Worked Example: Fitting a Helical Minibinder to the RecA Recombinase Surface

The target was the recombinase RecA from Euryarchaeota, or possibly a single domain of it; RecA-family proteins are best known for their role in DNA recombination. The surface covered by the binder was mostly helical. One stretch ran from L100 through S108 and N109 to E112, and another from Q140 through R144 and F145 to R152, with N138 on a neighboring loop. It mixed greasy patches (L100, V105, F145, I148) with polar and charged groups.

Target sequence: MFHSKLDIDVPKGSNTLLSGPPLSGVSTIAKYICLDALKRKEAVIYISTKENGEKIQKWFSERTDIKGLGIVDCISKSLRLKTSIEDSNSIKYVSSSVDLTGVSVKYSNLLERFWNIEEYKDVRVTIDSLSTLLMYSNVQTVFRFLHILTGRVKKIDGYGIFTLDEDPETPQVAPIKQLIDIIIKIEKNKIIFSGFGIKEEFEFEIKEGELIVGGKK

The starting binder was a minibinder of 66 residues. Its helix 2 supplied most of the contacts: F22 sat among L100, T101, F145 and I148, while T15, A18 and L19 lay against V105. Helix 3 added D46, hydrogen-bonded to T101, and Q50, beside V105.

Starting binder sequence: HVELPPALRERIRDTADALVEFLGSIYPLLREEKGEAAAERRVYDDARDQLTEEDSQAVLDYVRSQ

Predicted structure:
Amino acid sequence: MFHSKLDIDVPKGSNTLLSGPPLSGVSTIAKYICLDALKRKEAVIYISTKENGEKIQKWFSERTDIKGLGIVDCISKSLRLKTSIEDSNSIKYVSSSVDLTGVSVKYSNLLERFWNIEEYKDVRVTIDSLSTLLMYSNVQTVFRFLHILTGRVKKIDGYGIFTLDEDPETPQVAPIKQLIDIIIKIEKNKIIFSGFGIKEEFEFEIKEGELIVGGKK
Amino acid sequence: HVELPPALRERIRDTADALVEFLGSIYPLLREEKGEAAAERRVYDDARDQLTEEDSQAVLDYVRSQ
């Protein structure tokens, strides 16, 4: 199940590009999708280039049990927020958003824990944001990183969710779209789903800490 | 061809797979773009963030031999 409030039948193993202009609520929607999964006792690996992992962990812990949450924090070390930053059980740190090798290692360690050791049946992987990765690495490097990551998502019948803070038709993104099964566009108060030969629109709002999805055409 | 030492692979299992899979995928790109010396340095330095000096050299030897 992709999200309990989005009436969309998304195949397991699907990789989704979640896009919208700055301030459209893309990161917030990604968090609510992950929150829904955690409430269903699924595992979530949240790779963050925009927000420190302790803040993300707090946001989720205020709303649900976070046993199945693993975070890869790509920003705290590069901002030198502390003199020493060490991995915890739930938050792994890499040197910066250009450290895709570090992300690959920390992601793999979290996936080994959730999938093989703790035997979660459902694992969801989120990157917020691909825009930051493309800012610090060329598209060919990001493509090779994502090719491996999206392949792992398909292999375990999981869900991949990759945020983009710009129009998905931007030429810089074109190579990345080869790895994507579903595009979700956020436009003001609409969620526009495209994938598997289907196009659907939904109205949405975020009200009192909940994602509310209305029917639409 | 150089093989990744079996003892290293057993010791660092998923870490080894993640390192060699990604670094192996970008090494040809780095070599073409910046030359062999720079590509080798990038691979070694990235591995060194995760591994000992000896194990990092083993990863580099493996990656550049593929």

Every structure and every binding outcome below was calculated by a model; none was measured in a laboratory. Each trial was compared with the running best, which at first was the starting binder.

1. The first trial joined two helix 3 swaps, D46K + Q50E. Together they seemed to diminish predicted affinity, and by a large margin, so the starting binder stayed the running best. Before the change, D46 hydrogen-bonded to the target's T101 and Q50 touched V105. The model could not place the variant reliably, so its new contacts cannot be read. One plausible inference is that exchanging an acid for a longer, positively charged lysine cost the T101 contact, but the trial does not separate the two swaps.

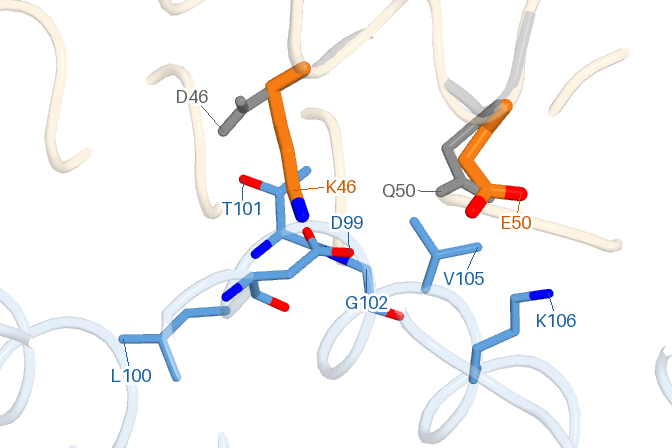
Binder swaps D46K + Q50E near target residues D99, T101 and V105, with the old side chains gray, the new ones orange and the target's blue; the variant is laid onto the earlier pose. Each close-up shows one of several predicted models, with close polar atoms joined by dashes; only those that persist from model to model count as bonds in the text.

2. Trial 2 paired F22->L in helix 2 with D46->E in helix 3. The pair likely disfavored complex formation, with a large predicted loss, and was not carried forward. F22 had filled a pocket-like neighborhood of L100, T101, F145 and I148 on the target. Leucine is also greasy but lacks the flat aromatic ring, so it may have filled that space less well. The variant's pose was not dependable, and the longer acid at position 46 could have contributed too.

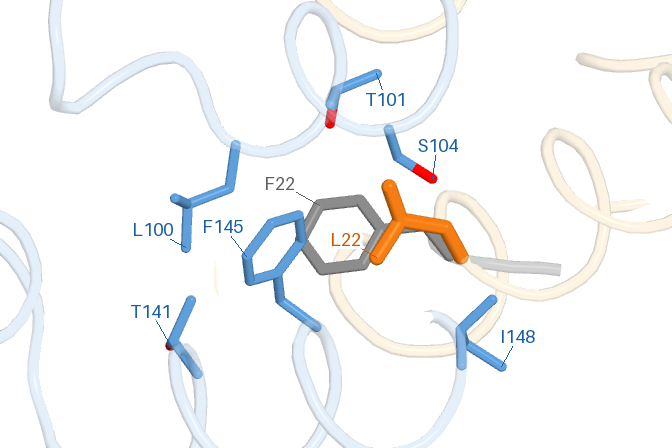
The binder swap F22->L beside target residues L100, T101, F145 and I148.

3. Trial 3 tested R13->P + D46->E. With both in place, the binder was predicted to underperform the running best by a wide margin, and the design stayed as it was. R13, near the start of helix 2, had no steady contact with the target, so no lost contact at that position accounts for the result. Proline often disturbs a helix, which may have mattered here. Again no reliable pose emerged, and the swaps were not tested apart.

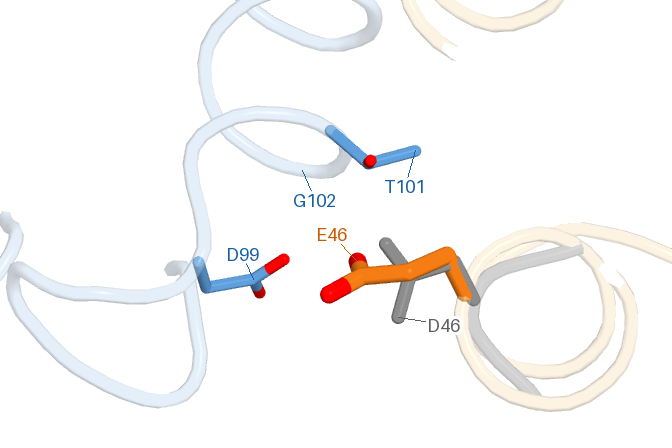
The binder swap D46->E near target residues D99, T101 and G102, laid onto the earlier pose.

4. Trial 4 combined E3->P, in a loop, with S25->A, in helix 2. By the model's reckoning, the double variant was a stronger binder than the running best, and it became the new running best. P3, like E3 before it, made no steady contact with the target. A25 kept the hydrogen bond from its backbone to R144, which never depended on the serine side chain. Neighboring I26 lost its contact with R144. These contacts do not explain the gain, nor do they show which swap brought it.

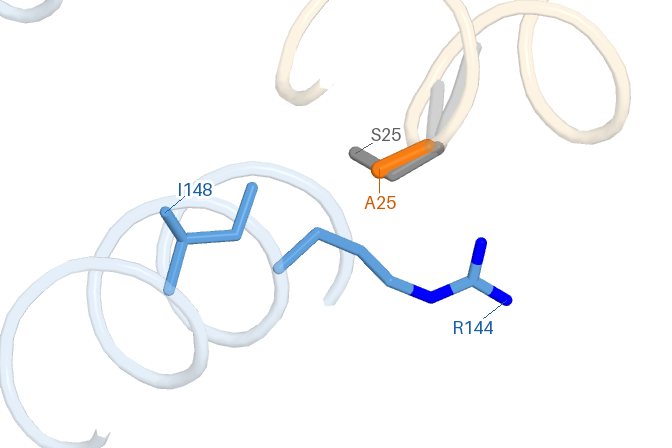
The binder swap S25->A near target residues R144 and I148.

5. Trial 5 placed D46->E + Q50->H on helix 3. The variant was predicted to engage the target less strongly than the running best did, and it was set aside. E46 kept the hydrogen bond and the contact with T101, but its negative charge now lay close to the target's D99, also negative. H50 remained against V105, as Q50 had been. Repulsion between the two acids may have contributed, though the pair leaves each swap's share unknown.

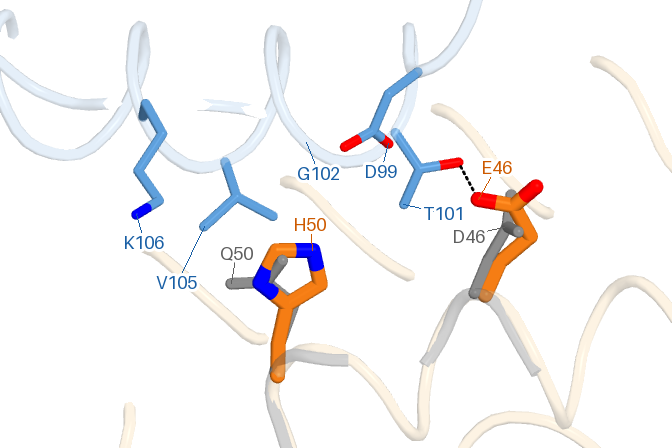
Binder swaps D46->E + Q50->H near target residues D99, T101 and V105.

6. Trial 6 tested L23->F in helix 2 with D46->R in helix 3. Scored by the model, the pair drew a verdict of strongly detrimental, and the running best was kept. L23 had rested against T101, the same target residue that D46 held by a hydrogen bond. A bulkier ring and a long, positively charged side chain were thus both introduced around T101, and crowding is a reasonable suspicion. Without a trustworthy pose, it remains only that.

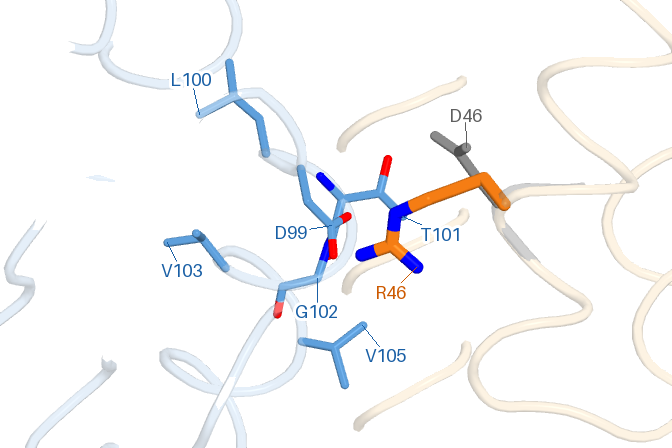
The binder swap D46->R near target residues D99, T101 and V105, laid onto the earlier pose.

7. Trial 7 paired A18->D in helix 2 with Q50->Y in helix 3. The combination seemed to diminish predicted affinity, so the running best did not change. The new side chains made many contacts: D18 formed a salt bridge with R152 and hydrogen bonds to Y107 and S108, while Y50 hydrogen-bonded to D99 and touched T101, G102 and V105. In exchange, A18 and T15 lost their contacts with V105. Placing a charged group where a small, greasy one had met V105 may have cost more than the new polar bonds returned.

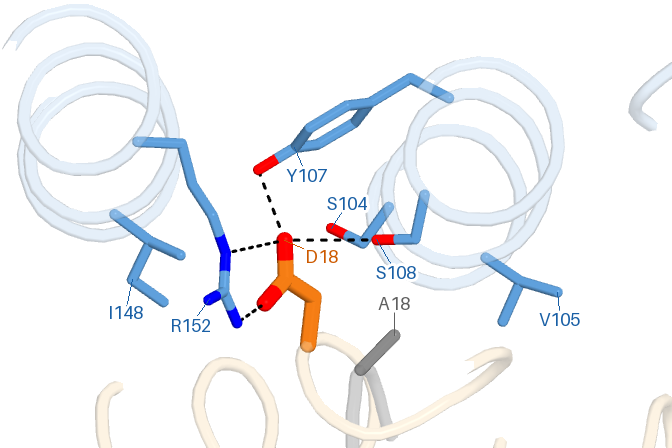
The binder swap A18->D near target residues V105, Y107, S108 and R152.

8. Trial 8 made a single swap, E33->P, near the end of helix 2. It likely disfavored complex formation, with a large predicted loss, and was dropped. E33 had made only a glancing contact with the target's N138, so losing that contact seems too small a cause. Proline cannot supply the usual backbone hydrogen bond within a helix, and a disturbed helix 2 is the likelier explanation. The variant had no dependable pose to confirm it.

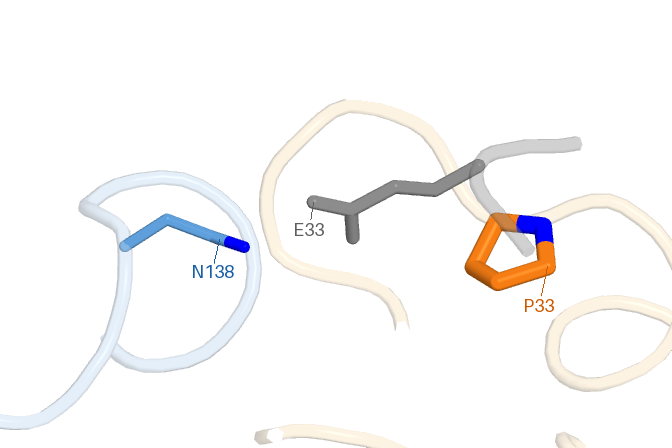
The binder swap E33->P beside target residue N138, laid onto the earlier pose.

9. Trial 9 tested Q50->H alone. With this swap in place, the binder was predicted to outperform the running best, and H50 was carried forward. Both the old glutamine and the new histidine rested against V105, so the list of contacts did not change. Histidine's aromatic ring may suit the greasy side chain of V105 better than glutamine's polar amide, but the contacts alone do not prove it.

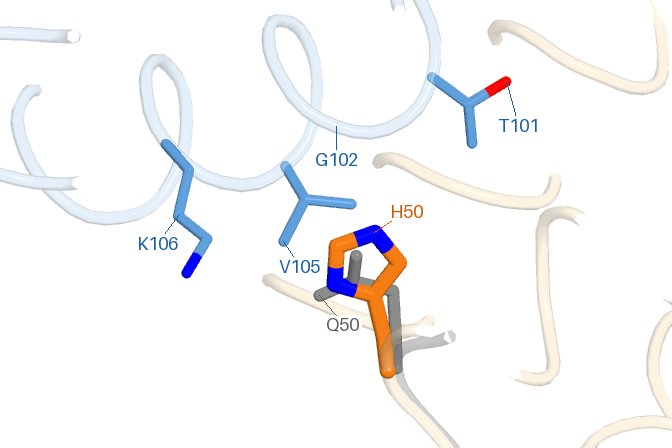
The binder swap Q50->H near target residues T101, V105 and K106.

10. Trial 10 joined I12->D, just before helix 2, with D14->A, near its start. By the model's reckoning, the double variant was a much stronger binder than the running best, and it took over that role. D14 had placed its negative charge near the target's E112, also negative. A14 removed that clash of charges, touched S108, N109 and E112, and made a backbone hydrogen bond to S108. D12 only grazed N109, while A18 gained contact with S104. Relief of repulsion at E112 is a sensible inference, but the swaps were not separated.

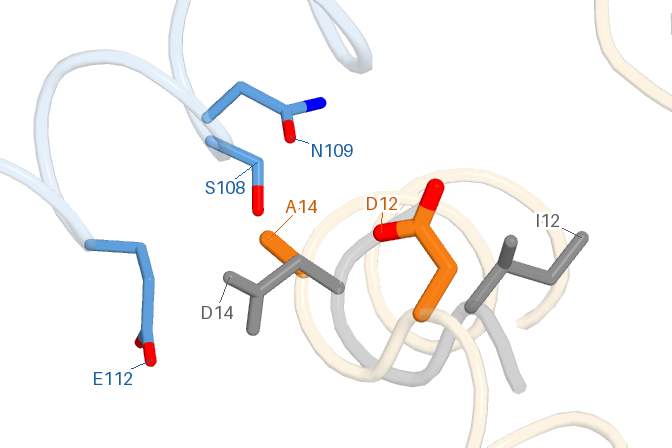
Binder swaps I12->D + D14->A near target residues S108, N109 and E112.

11. Trial 11 returned to position 18 with A18->Q. The variant was predicted to engage the target less strongly than the running best did, and alanine was retained. Q18 touched S104 and S108 and hydrogen-bonded to R152, but the contact with V105 disappeared, as did A14's contact with S108. A long polar side chain seems a poor substitute for a small one facing V105.

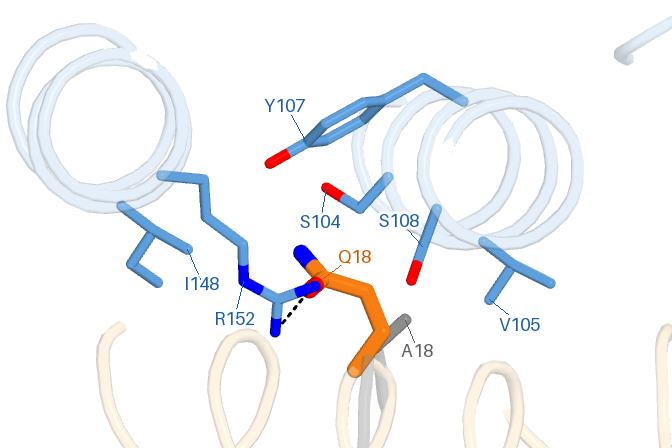
The binder swap A18->Q near target residues S104, V105, S108 and R152.

12. Trial 12 combined F22->H + L29->F, both in helix 2. The model's verdict was detrimental, and neither swap was kept. H22 gained a hydrogen bond to T101 but lost contact with I148. F29 touched N138 and Q140, whereas L29 had touched Q140 and R144. A25 also lost its backbone hydrogen bond to R144. The more polar ring may have suited the greasy surroundings of position 22 less well, though F29 may share the blame.

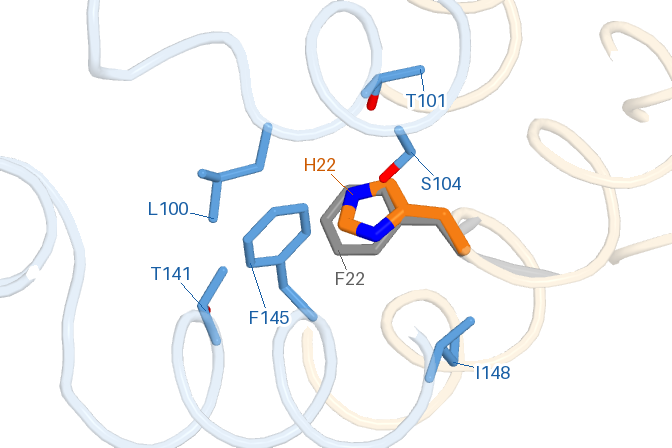
The binder swap F22->H near target residues L100, T101, F145 and I148.

13. Trial 13 reversed a charge with E33->R. The swap seemed to leave predicted affinity intact, so the running best stood. E33 had hydrogen-bonded to N138; R33 did the same and added a hydrogen bond to Q140. Both target residues are uncharged, which may be why either sign of charge was accepted.

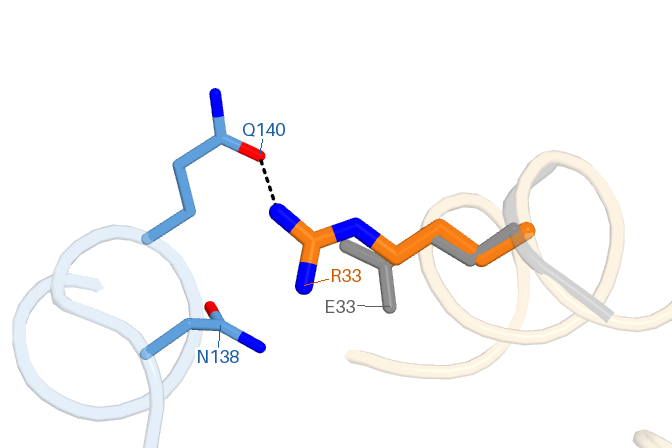
The binder swap E33->R near target residues N138 and Q140.

14. Trial 14 tested D46->E by itself. It likely left complex formation unaffected, and D46 was kept. E46 held the same hydrogen bond and contact with T101, although its charge came close to D99. Preserving the T101 interaction may have offset any repulsion.

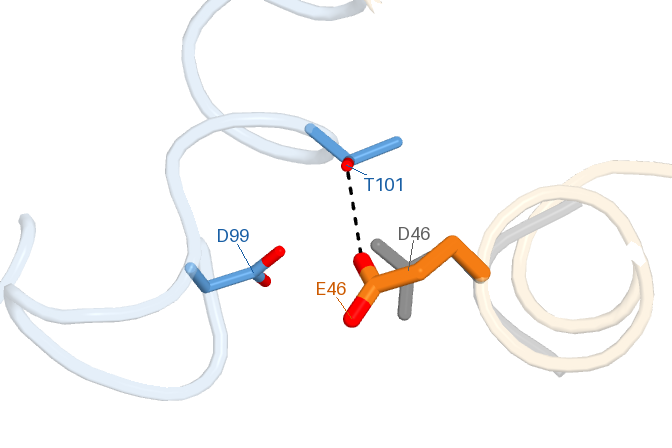
The binder swap D46->E near target residues D99 and T101.

15. Trial 15 paired F22->H with A25->P in helix 2. With both in place, the binder was predicted to underperform the running best by a wide margin, and the pair was rejected. H22 hydrogen-bonded to T101 and S104 but lost F145 and I148. P25 no longer made the backbone hydrogen bond to R144, as expected of a residue with no backbone N-H to offer. Contacts from A18 to S104 and from L29 to Q140 vanished as well.

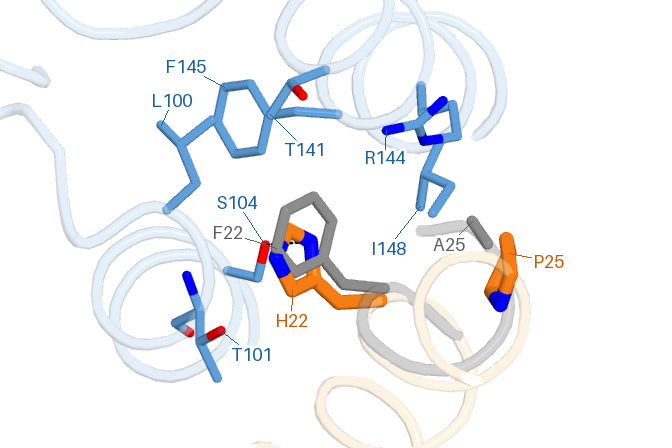
Binder swaps F22->H + A25->P near target residues T101, R144, F145 and I148.

16. Trial 16 tested H1->G + R13->G. By the model's reckoning, the double variant was as good a binder as the running best, which was left unchanged. Neither position had touched the target steadily before, and neither did afterward. A14 lost its contact with S108, evidently without a noticeable predicted cost.

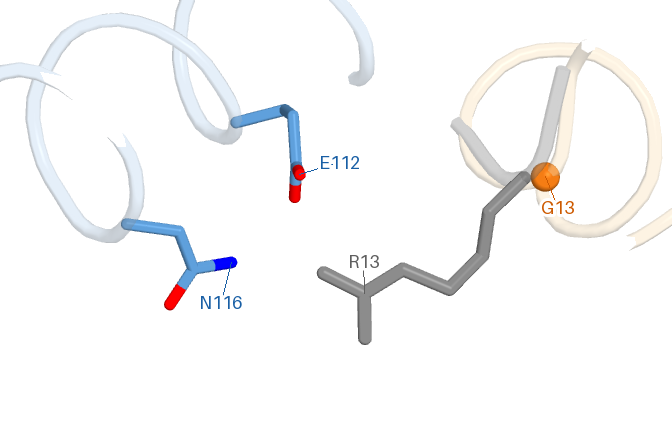
The binder swap R13->G near target residues E112 and N116.

17. Trial 17 tested A14->T. The variant was predicted to engage the target as strongly as the running best did, so A14 stayed. T14 still touched S108 and N109 but lost the contact with E112 and the backbone hydrogen bond to S108; A18 also lost S104. Threonine, like alanine, is uncharged and fairly small, which may explain why it was tolerated.

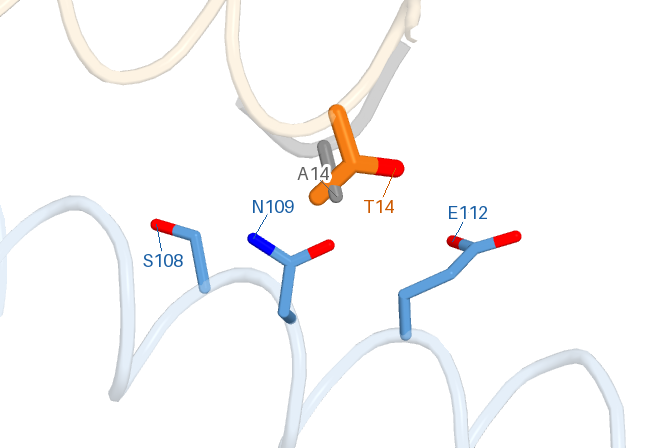
The binder swap A14->T near target residues S108, N109 and E112.

18. Trial 18 combined L19->F + L23->I in helix 2. The model's verdict was detrimental, and both leucines were retained. F19 moved from V105 to T101, while I23 kept its contact with T101. H50 gained contacts with T101 and G102 and a hydrogen bond to D99, but A14 lost its backbone hydrogen bond to S108 and its contacts with S108 and N109. The bulkier ring at position 19 may have shifted the fit, though the swaps were not separated.

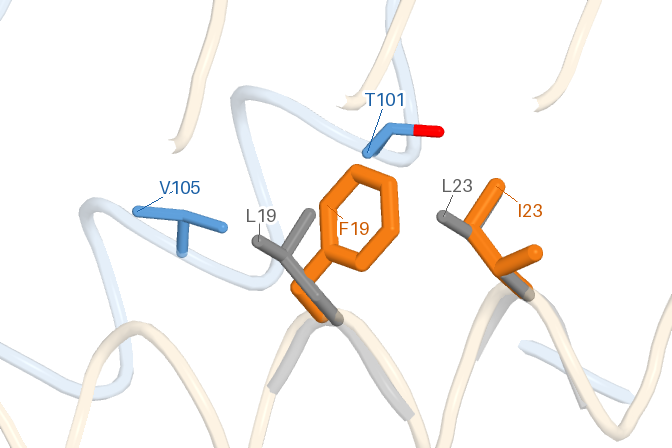
Binder swaps L19->F + L23->I near target residues T101 and V105.

The overall best was therefore the design from trial 10, carrying E3->P, S25->A, Q50->H, I12->D and D14->A. It was predicted to bind far more strongly than the starting binder.

Final binder sequence: HVPLPPALRERDRATADALVEFLGAIYPLLREEKGEAAAERRVYDDARDHLTEEDSQAVLDYVRSQ

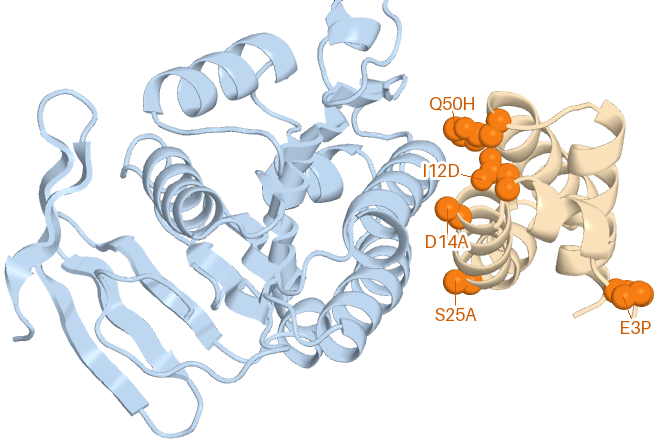
The whole final complex, with the target pale blue, the binder pale orange and the side chains that differ from the start shown as orange spheres.

What this target wants from a binder, as far as the predictions show, is an intact helix 2 with greasy side chains at its center. They favor phenylalanine at position 22, facing L100, T101, F145 and I148; leucine and histidine there appeared only in losing pairs. Leucines at 19 and 23 serve V105 and T101, though their replacements were never tested singly. Position 18 wants a small side chain against V105: glutamine lost alone, and aspartate lost in a pair despite its new polar bonds.

Near E112, position 14 favors a small, uncharged residue. Alanine arrived with I12->D in the largest gain, and threonine matched it. At position 25, alanine serves well, with its backbone reaching R144. On helix 3, an acid at 46 holds T101. Glutamate equaled aspartate when tested alone, despite an earlier losing pair, while lysine and arginine appeared only in pairs that lost badly. Histidine at 50 was favored over glutamine beside V105.

The edge is more forgiving: position 33 accepted either charge near N138. The clearest thing to avoid is proline within helix 2, which lost heavily alone at 33 and in pairs at 13 and 25. The predictions also advise against placing an acid beside E112, and against trading a snug greasy contact for extra hydrogen bonds.